# Shaping a minibinder against a bacterial general stress protein

The starting design is a 65-residue minibinder with three helices. Its target is a bacterial general stress protein containing an FMN-binding split barrel domain.

Target sequence: MSPEELKKTILGFAASYAYSNLITIDSQGFPKSRMMENVALEEDLVFYFATFAASDKVAEIKAQPRVNVFLYRPDDHSSISVTGTADIVMDDDVRRAKWKEQWSGFWKQGYTDPGFALIRITPKKIMYLDYAAHQKEVLEL

Starting design: MATKEEIEEMLEEVDWVFKENFDTDDPAVRRMYENYKDAVREVGEGKRDYETYNQNRFMLYSEVK

Modelled complex:
Amino acid sequence: MSPEELKKTILGFAASYAYSNLITIDSQGFPKSRMMENVALEEDLVFYFATFAASDKVAEIKAQPRVNVFLYRPDDHSSISVTGTADIVMDDDVRRAKWKEQWSGFWKQGYTDPGFALIRITPKKIMYLDYAAHQKEVLEL
Amino acid sequence: MATKEEIEEMLEEVDWVFKENFDTDDPAVRRMYENYKDAVREVGEGKRDYETYNQNRFMLYSEVK
């Protein structure tokens, strides 16, 4: 599979699900995971998630940025595993670009609300497992 | 349309998430907690779309420790 074909496959896979599993590392070095609502994945393959600025996951990412994002498709048992680094984005331009209007009841000041944080996942490696094809594909970034 | 029972369950859910996972004496947490309760009340009053709230209520679960 060419890198361009693999990228299109990853984009299509991520677009088929509303939620991703985000794995962070806590202060004791243990993995913690939770489901996060997807923001549409774009051509740069950077994942974004909305979260409370005061949450433990924000503190964990600030303390150490290595993370994983995992998506599993039960229909055909295919998956993607995104290894990368996360940072917390409070920039108004980025928050405006990723803002969903249905969030306005939760963050009353809109995309400038100090409680509204974005987690930005910059991928280093994406592994795609195509169980039906007996293939593992890796995109290094 | 949300039923009265559905609204009560949604308020209990908000209470549970915030009280189990956050310090509600922190002013920033308190503001978010009150905002989520207001959003549920607005659904019950017909001022906020139930289906839109319901589609996004799983975002609340991402805040459970």

Binder F18, F22, M32 and Y36 gather around target F52, while the third helix lies against target Q102, W103, F106 and W107. Binder E63 hydrogen-bonds to target T51 and the backbone of F52, and forms a salt bridge with K57.

All structures and binding changes here are computed predictions, not observations. Each mutant is made from, and compared with, the working design, the best so far.

## 1. Positions 29 and 39

The replacements are V to I at position 29, which has no steady target contact, and A to L at position 39, which grazes target G105 and F106. Is binding tightened or loosened?

Result: Tightened, by the prediction, and this becomes the working design. Binder I29 packs on target A54, and L39 on target G105 and F106. The larger hydrophobic side chains probably close gaps, though their shares are not separated here.

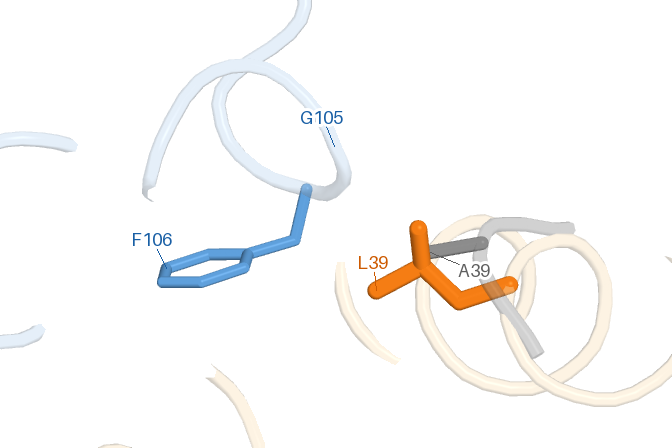
A to L at position 39 near target G105 and F106, with the old side chain gray, the new one orange and target residues blue. Dashes in these pictures mark polar contacts in a single prediction; the text follows the consensus of the predictions, so the two can differ.

## 2. Position 65

Binder K65 packs on target D56 and forms a salt bridge with it. Does K to Q at position 65 improve binding?

Result: No; predicted binding is about the same, and the working design stays. Binder Q65 instead packs on target R34 and makes a backbone hydrogen bond to it, apparently an even trade.

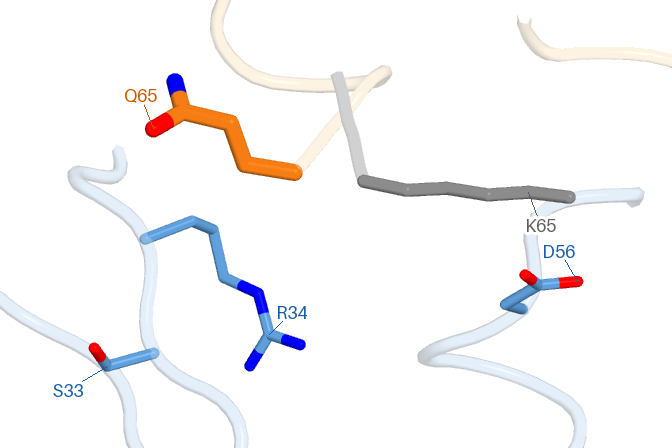
K to Q at position 65, with target S33, R34 and D56.

## 3. Positions 36, 51 and 55

This mutant combines Y to F at position 36, E to K at position 51 and Q to K at position 55. Binder Y36 packs on target F52 and F106, E51 has no steady contact, and Q55 brushes target Q102. Is it a gain or a loss?

Result: A predicted gain, and all three carry forward. Binder F36 keeps the contact with target F106, neither lysine adds a firm one, and binder L60 now meets target F52. Dropping the hydroxyl may suit this aromatic patch, but no replacement is isolated.

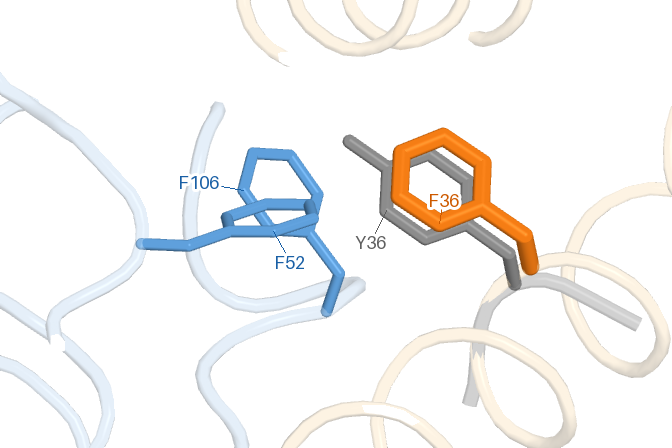
Y to F at position 36, with target F52 and F106.

## 4. Positions 36, 48 and 58

Here come F to N at position 36, R to L at position 48 and F to Q at position 58. Binder F36 packs on target F106, while R48 and F58 only skim target G105 and Y19, respectively. Is this a stronger or weaker candidate?

Result: Far weaker in the prediction, with no reliable bound arrangement, so it is dropped. Making two aromatic residues polar plausibly removes hydrophobic packing, although any of the three could contribute.

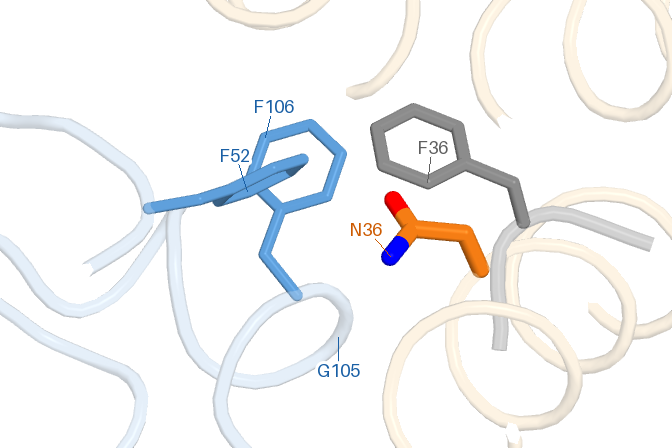
F to N at position 36, with target F52, G105 and F106.

## 5. Position 29

Binder I29 rests on target A54. Should I to F at position 29 bind worse than the working design?

Result: No, about the same is expected, and isoleucine stays. The ring reaches target F52 as well as A54, but binder F18 loses its contact with F52, perhaps cancelling the benefit.

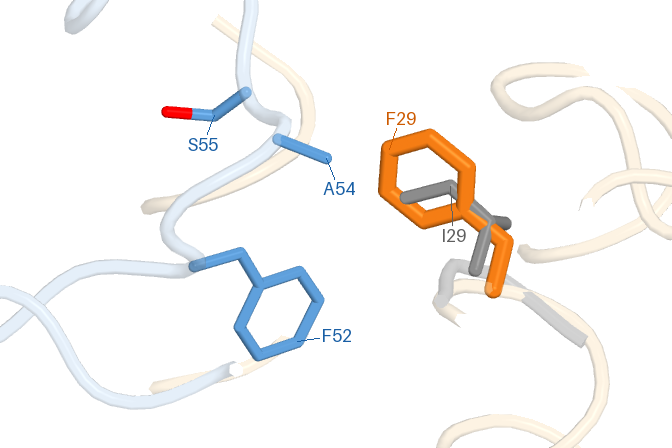
I to F at position 29, with target F52, A54 and S55.

## 6. Positions 36, 39 and 65

The replacements are F to L at position 36, L to M at position 39 and K to M at position 65. Binder F36 touches target F106, L39 touches G105 and F106, and K65 packs and backbone-bonds with R34. Does binding tighten or loosen?

Result: It is predicted to loosen, and none is kept. Binder L36 and M65 preserve the old contacts, but M39, M32 and N35 lose target F106. Thinner packing around that ring may be the cost.

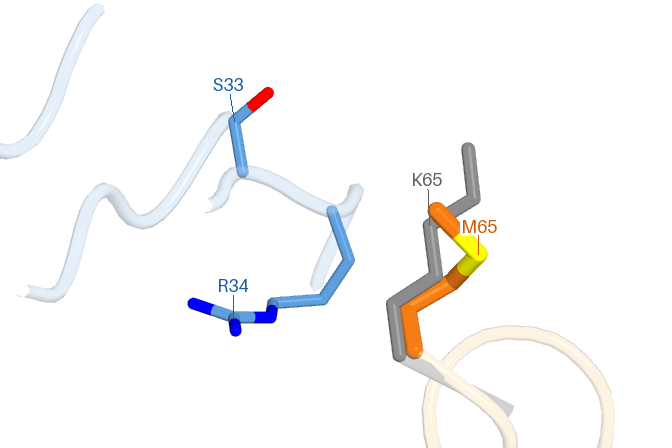
K to M at position 65, with target S33 and R34.

## 7. Position 29

Binder I29 packs on target A54. Is I to V at position 29, restoring the starting residue, an improvement?

Result: No, a predicted regression, so isoleucine remains. Valine hardly reaches target A54, and binder L60 loses target F52. Since phenylalanine is tolerated, this position seems to need at least isoleucine's reach.

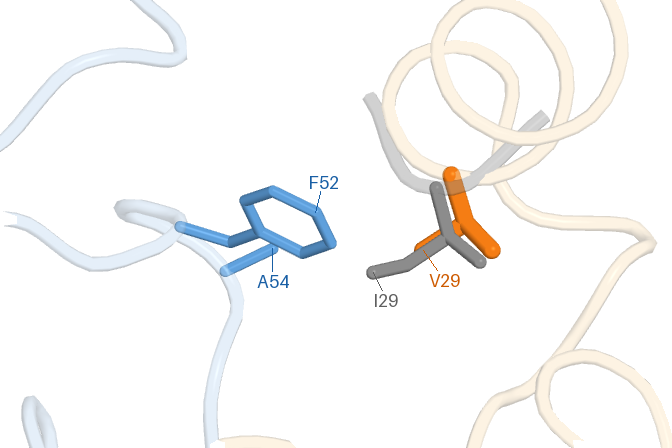
I to V at position 29, with target F52 and A54.

## 8. Position 39

Binder L39 lies on target G105 and F106. Is L to T at position 39 a gain or a loss?

Result: A wash in the model, and leucine stays. Threonine hydrogen-bonds to target K108 and the backbone of G105, while binder positions 32, 35 and 39 lose packing on target F106. The polar bonds may offset that loss.

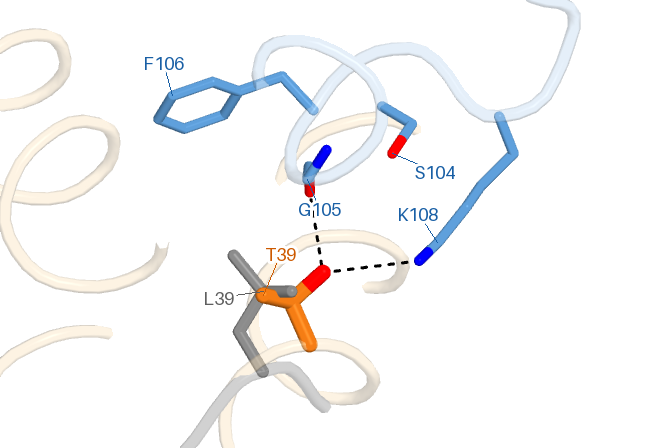
L to T at position 39, with target S104, G105, F106 and K108.

## 9. Position 32

Binder M32 packs on target F52, F106 and W107. Would M to A at position 32 make a stronger or weaker candidate?

Result: Stronger, the model suggests, and it becomes the working design. Alanine touches only target F106, but binder F36 gains a backbone-to-backbone hydrogen bond with target G105, and binder N56 bonds to the backbone of target Q102. The smaller side chain may let the helices settle more snugly.

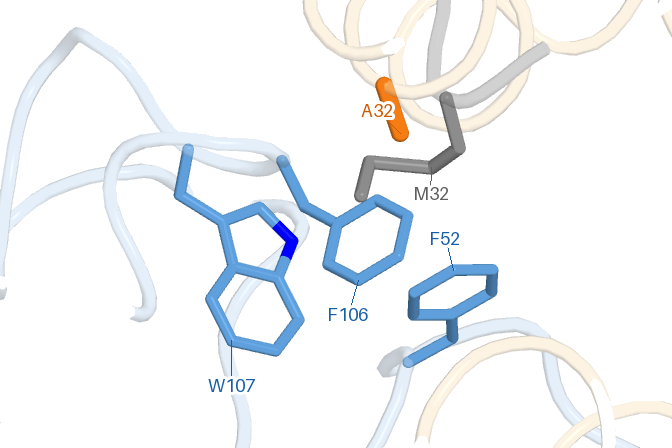
M to A at position 32, with target F52, F106 and W107.

## 10. Positions 50, 60 and 65

This mutant has Y to L at position 50, L to M at position 60 and K to Q at position 65. Binder Y50 has no steady contact, L60 packs on target F52 and F106, and K65 now just grazes target K32 and D56. Should it bind worse?

Result: No, it is predicted to bind better, and all three are kept. Binder Q65 engages target R34 and binder S62 bonds to the backbone of target M35, though M60 only brushes target F106 and L50 makes no steady contact. Credit is unclear, especially as glutamine alone was neutral earlier.

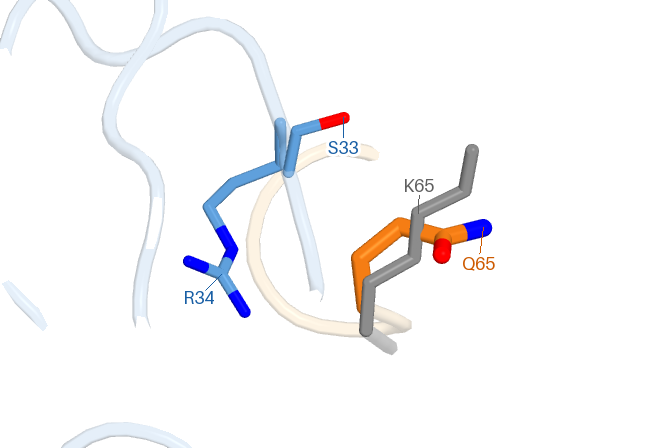
K to Q at position 65, with target S33 and R34.

## 11. Positions 7 and 23

Neither binder I7 nor D23 steadily touches the target. With I to V at position 7 and D to P at position 23, is binding tightened or loosened?

Result: Neither, as modelled, and the working design stands. Both positions stay off the interface, and losing the bond from binder S62 to target M35 seems to cost little.

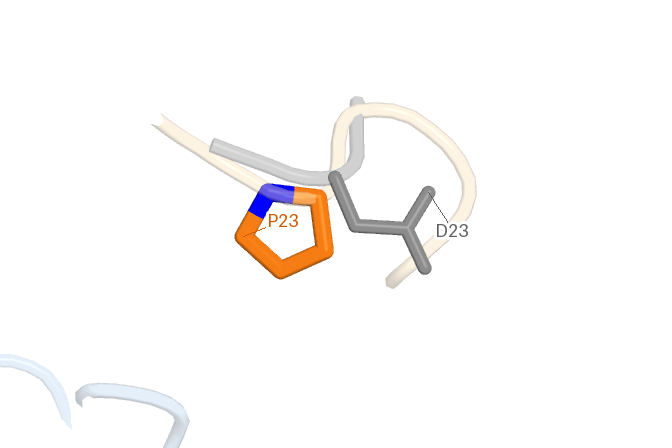
D to P at position 23, with no target residue near enough to draw.

## 12. Positions 36 and 63

Binder F36 contacts target G105 and F106, while E63 bonds to target T51, F52 and K57. Does F to E at position 36, with E to N at position 63, improve binding?

Result: No, a large predicted regression with no dependable placement, and it is discarded. A charge against an aromatic patch is probably costly, and the shorter, neutral asparagine cannot form the salt bridge. Either could be responsible.

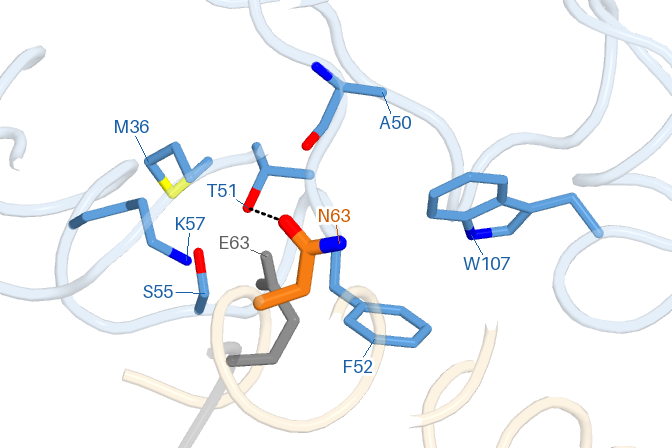
E to N at position 63, with nearby target residues including T51, F52 and K57.

## 13. Positions 31 and 63

Binder R31 forms a salt bridge with target D113, and E63 with target K57. Is R to G at position 31, with E to K at position 63, a gain or a loss?

Result: A large predicted loss, so neither is kept. The model finds no convincing complex. Lysine would face the like charge of target K57, and glycine may also weaken the binder's helix.

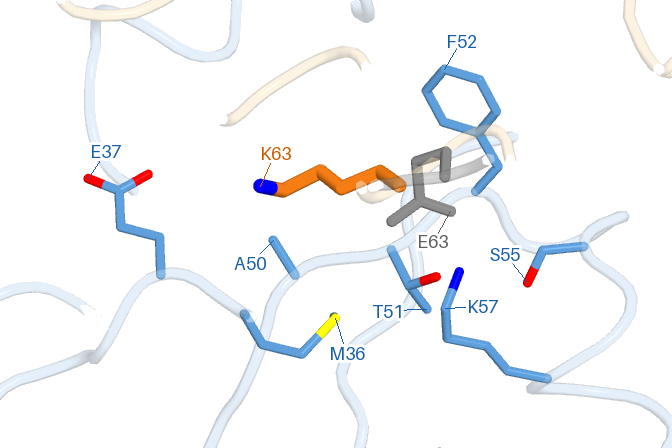
E to K at position 63, laid onto the working design's pose, with target residues including T51, F52 and K57.

## 14. Position 33

Binder Y33 makes no steady target contact. Is Y to R at position 33 a stronger or weaker candidate?

Result: Far weaker by prediction, and tyrosine stays. Arginine makes no steady contact either, yet binder F18 and A32 lose target F106, and binder I29 loses target F52. The tyrosine may brace the binding face from within.

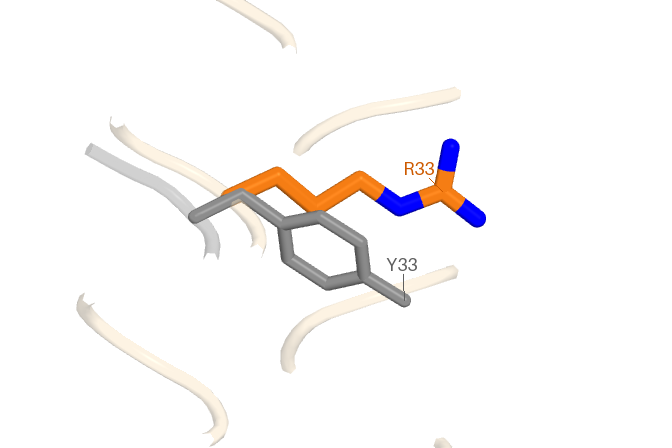
Y to R at position 33, with no target residue near enough to draw.

## 15. Positions 19, 33 and 64

The replacements are K to E at position 19, Y to R at position 33 and V to A at position 64, all sites without steady target contact. Should this mutant bind worse?

Result: Yes, far worse in the model, and it is set aside. The same three contacts vanish as with arginine alone, which suggests position 33 is the cause.

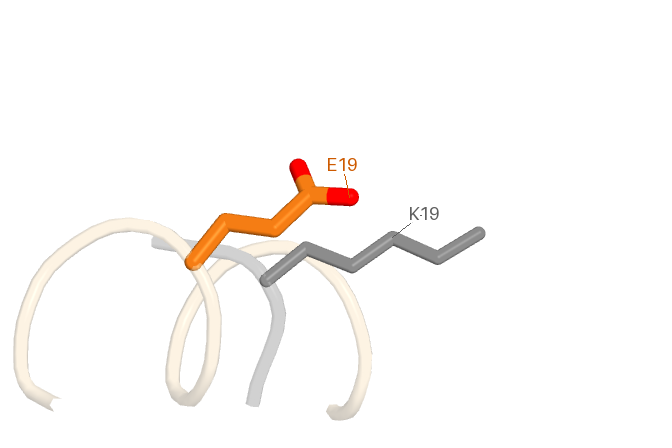
K to E at position 19, with no target residue near enough to draw.

## 16. Position 23

Binder D23 sits in a loop, without steady target contact. Does D to P at position 23 alone tighten or loosen binding?

Result: Seemingly neither, in the prediction, so aspartate remains. Proline also stays clear of the target, and the loop appears to tolerate its rigidity.

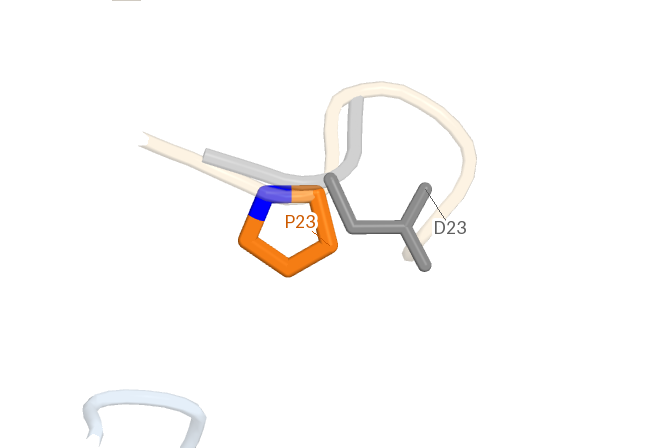
D to P at position 23, with no target residue within drawing range.

## 17. Positions 18, 22 and 59

This mutant has F to E at position 18, F to L at position 22 and M to F at position 59. Both phenylalanines pack on target F52, binder F18 also meets F106, and M59 lies on target W103, F106 and W107. Is it an improvement?

Result: No, a large predicted regression, and it is dropped. Binder E18 and L22 have no steady contact, while F59 trades target W103 for A50 and a backbone bond to Y19. Losing two rings around target F52 is a plausible cause, though not an isolated one.

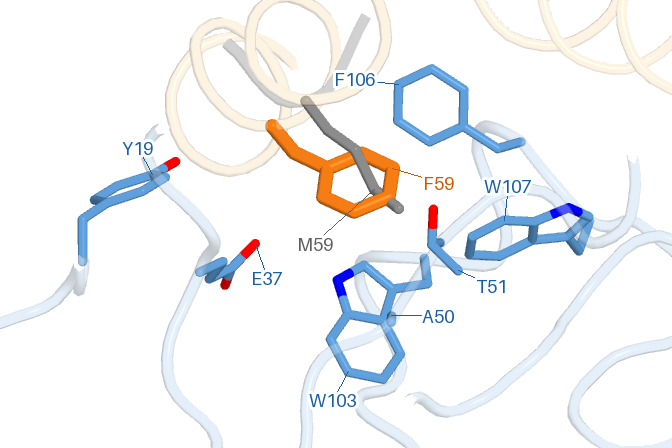
M to F at position 59, with target residues including Y19, A50, W103, F106 and W107.

## 18. Positions 19, 21 and 64

Here are K to E at position 19, N to G at position 21 and V to A at position 64. None of the old residues steadily touches the target. Is this a gain or a loss?

Result: A predicted gain, and all three are kept. The new residues also lack steady contacts. Binder A32 gains target F52, while binder R31 loses target D113 and binder Q65 leaves target R34. These shifts do not explain the gain.

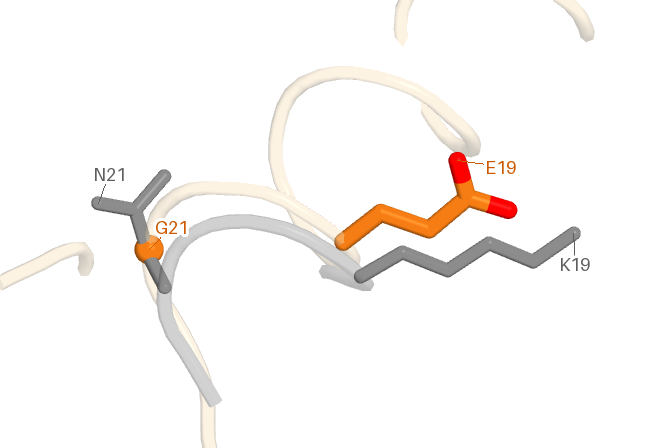
K to E at position 19 and N to G at position 21, with no target residue near enough to draw.

## What does this target want from a binder?

Mutant 18 is the best design overall, predicted to bind far better than the start.

Final design: MATKEEIEEMLEEVDWVFEEGFDTDDPAIRRAYENFKDLVREVGEGKRDLKTYNKNRFMMYSEAQ

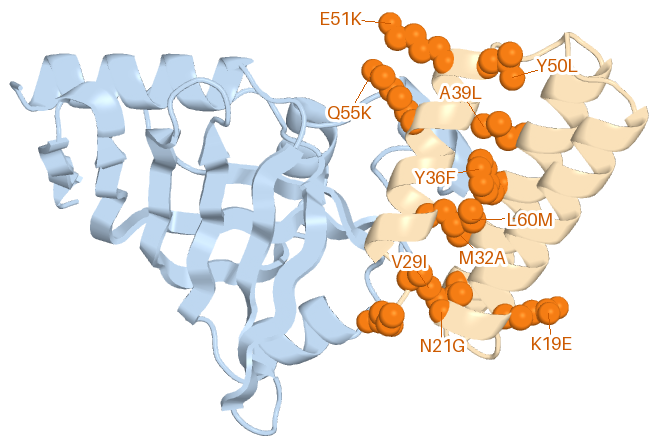
The final complex, target pale blue and binder pale orange, with side chains that differ from the start as orange spheres.

The predictions favor hydrophobic cover for target F52 and F106: phenylalanines at binder positions 18, 22 and 36, isoleucine or something larger at 29, and a small alanine at 32. Binder M59 lies against target W103, F106 and W107. Glutamate at 63 supplies hydrogen bonds and the salt bridge to target K57, while binder N35, N56 and S62 bond to the target's backbone. Positions 23, 39 and 65 allow some variety.

They disfavor valine at 29 and arginine in place of binder Y33, even though that tyrosine makes no steady target contact. Polar or charged residues at 18 and 36, and loss of the acid at 63, also look best avoided, although that evidence comes only from combined replacements.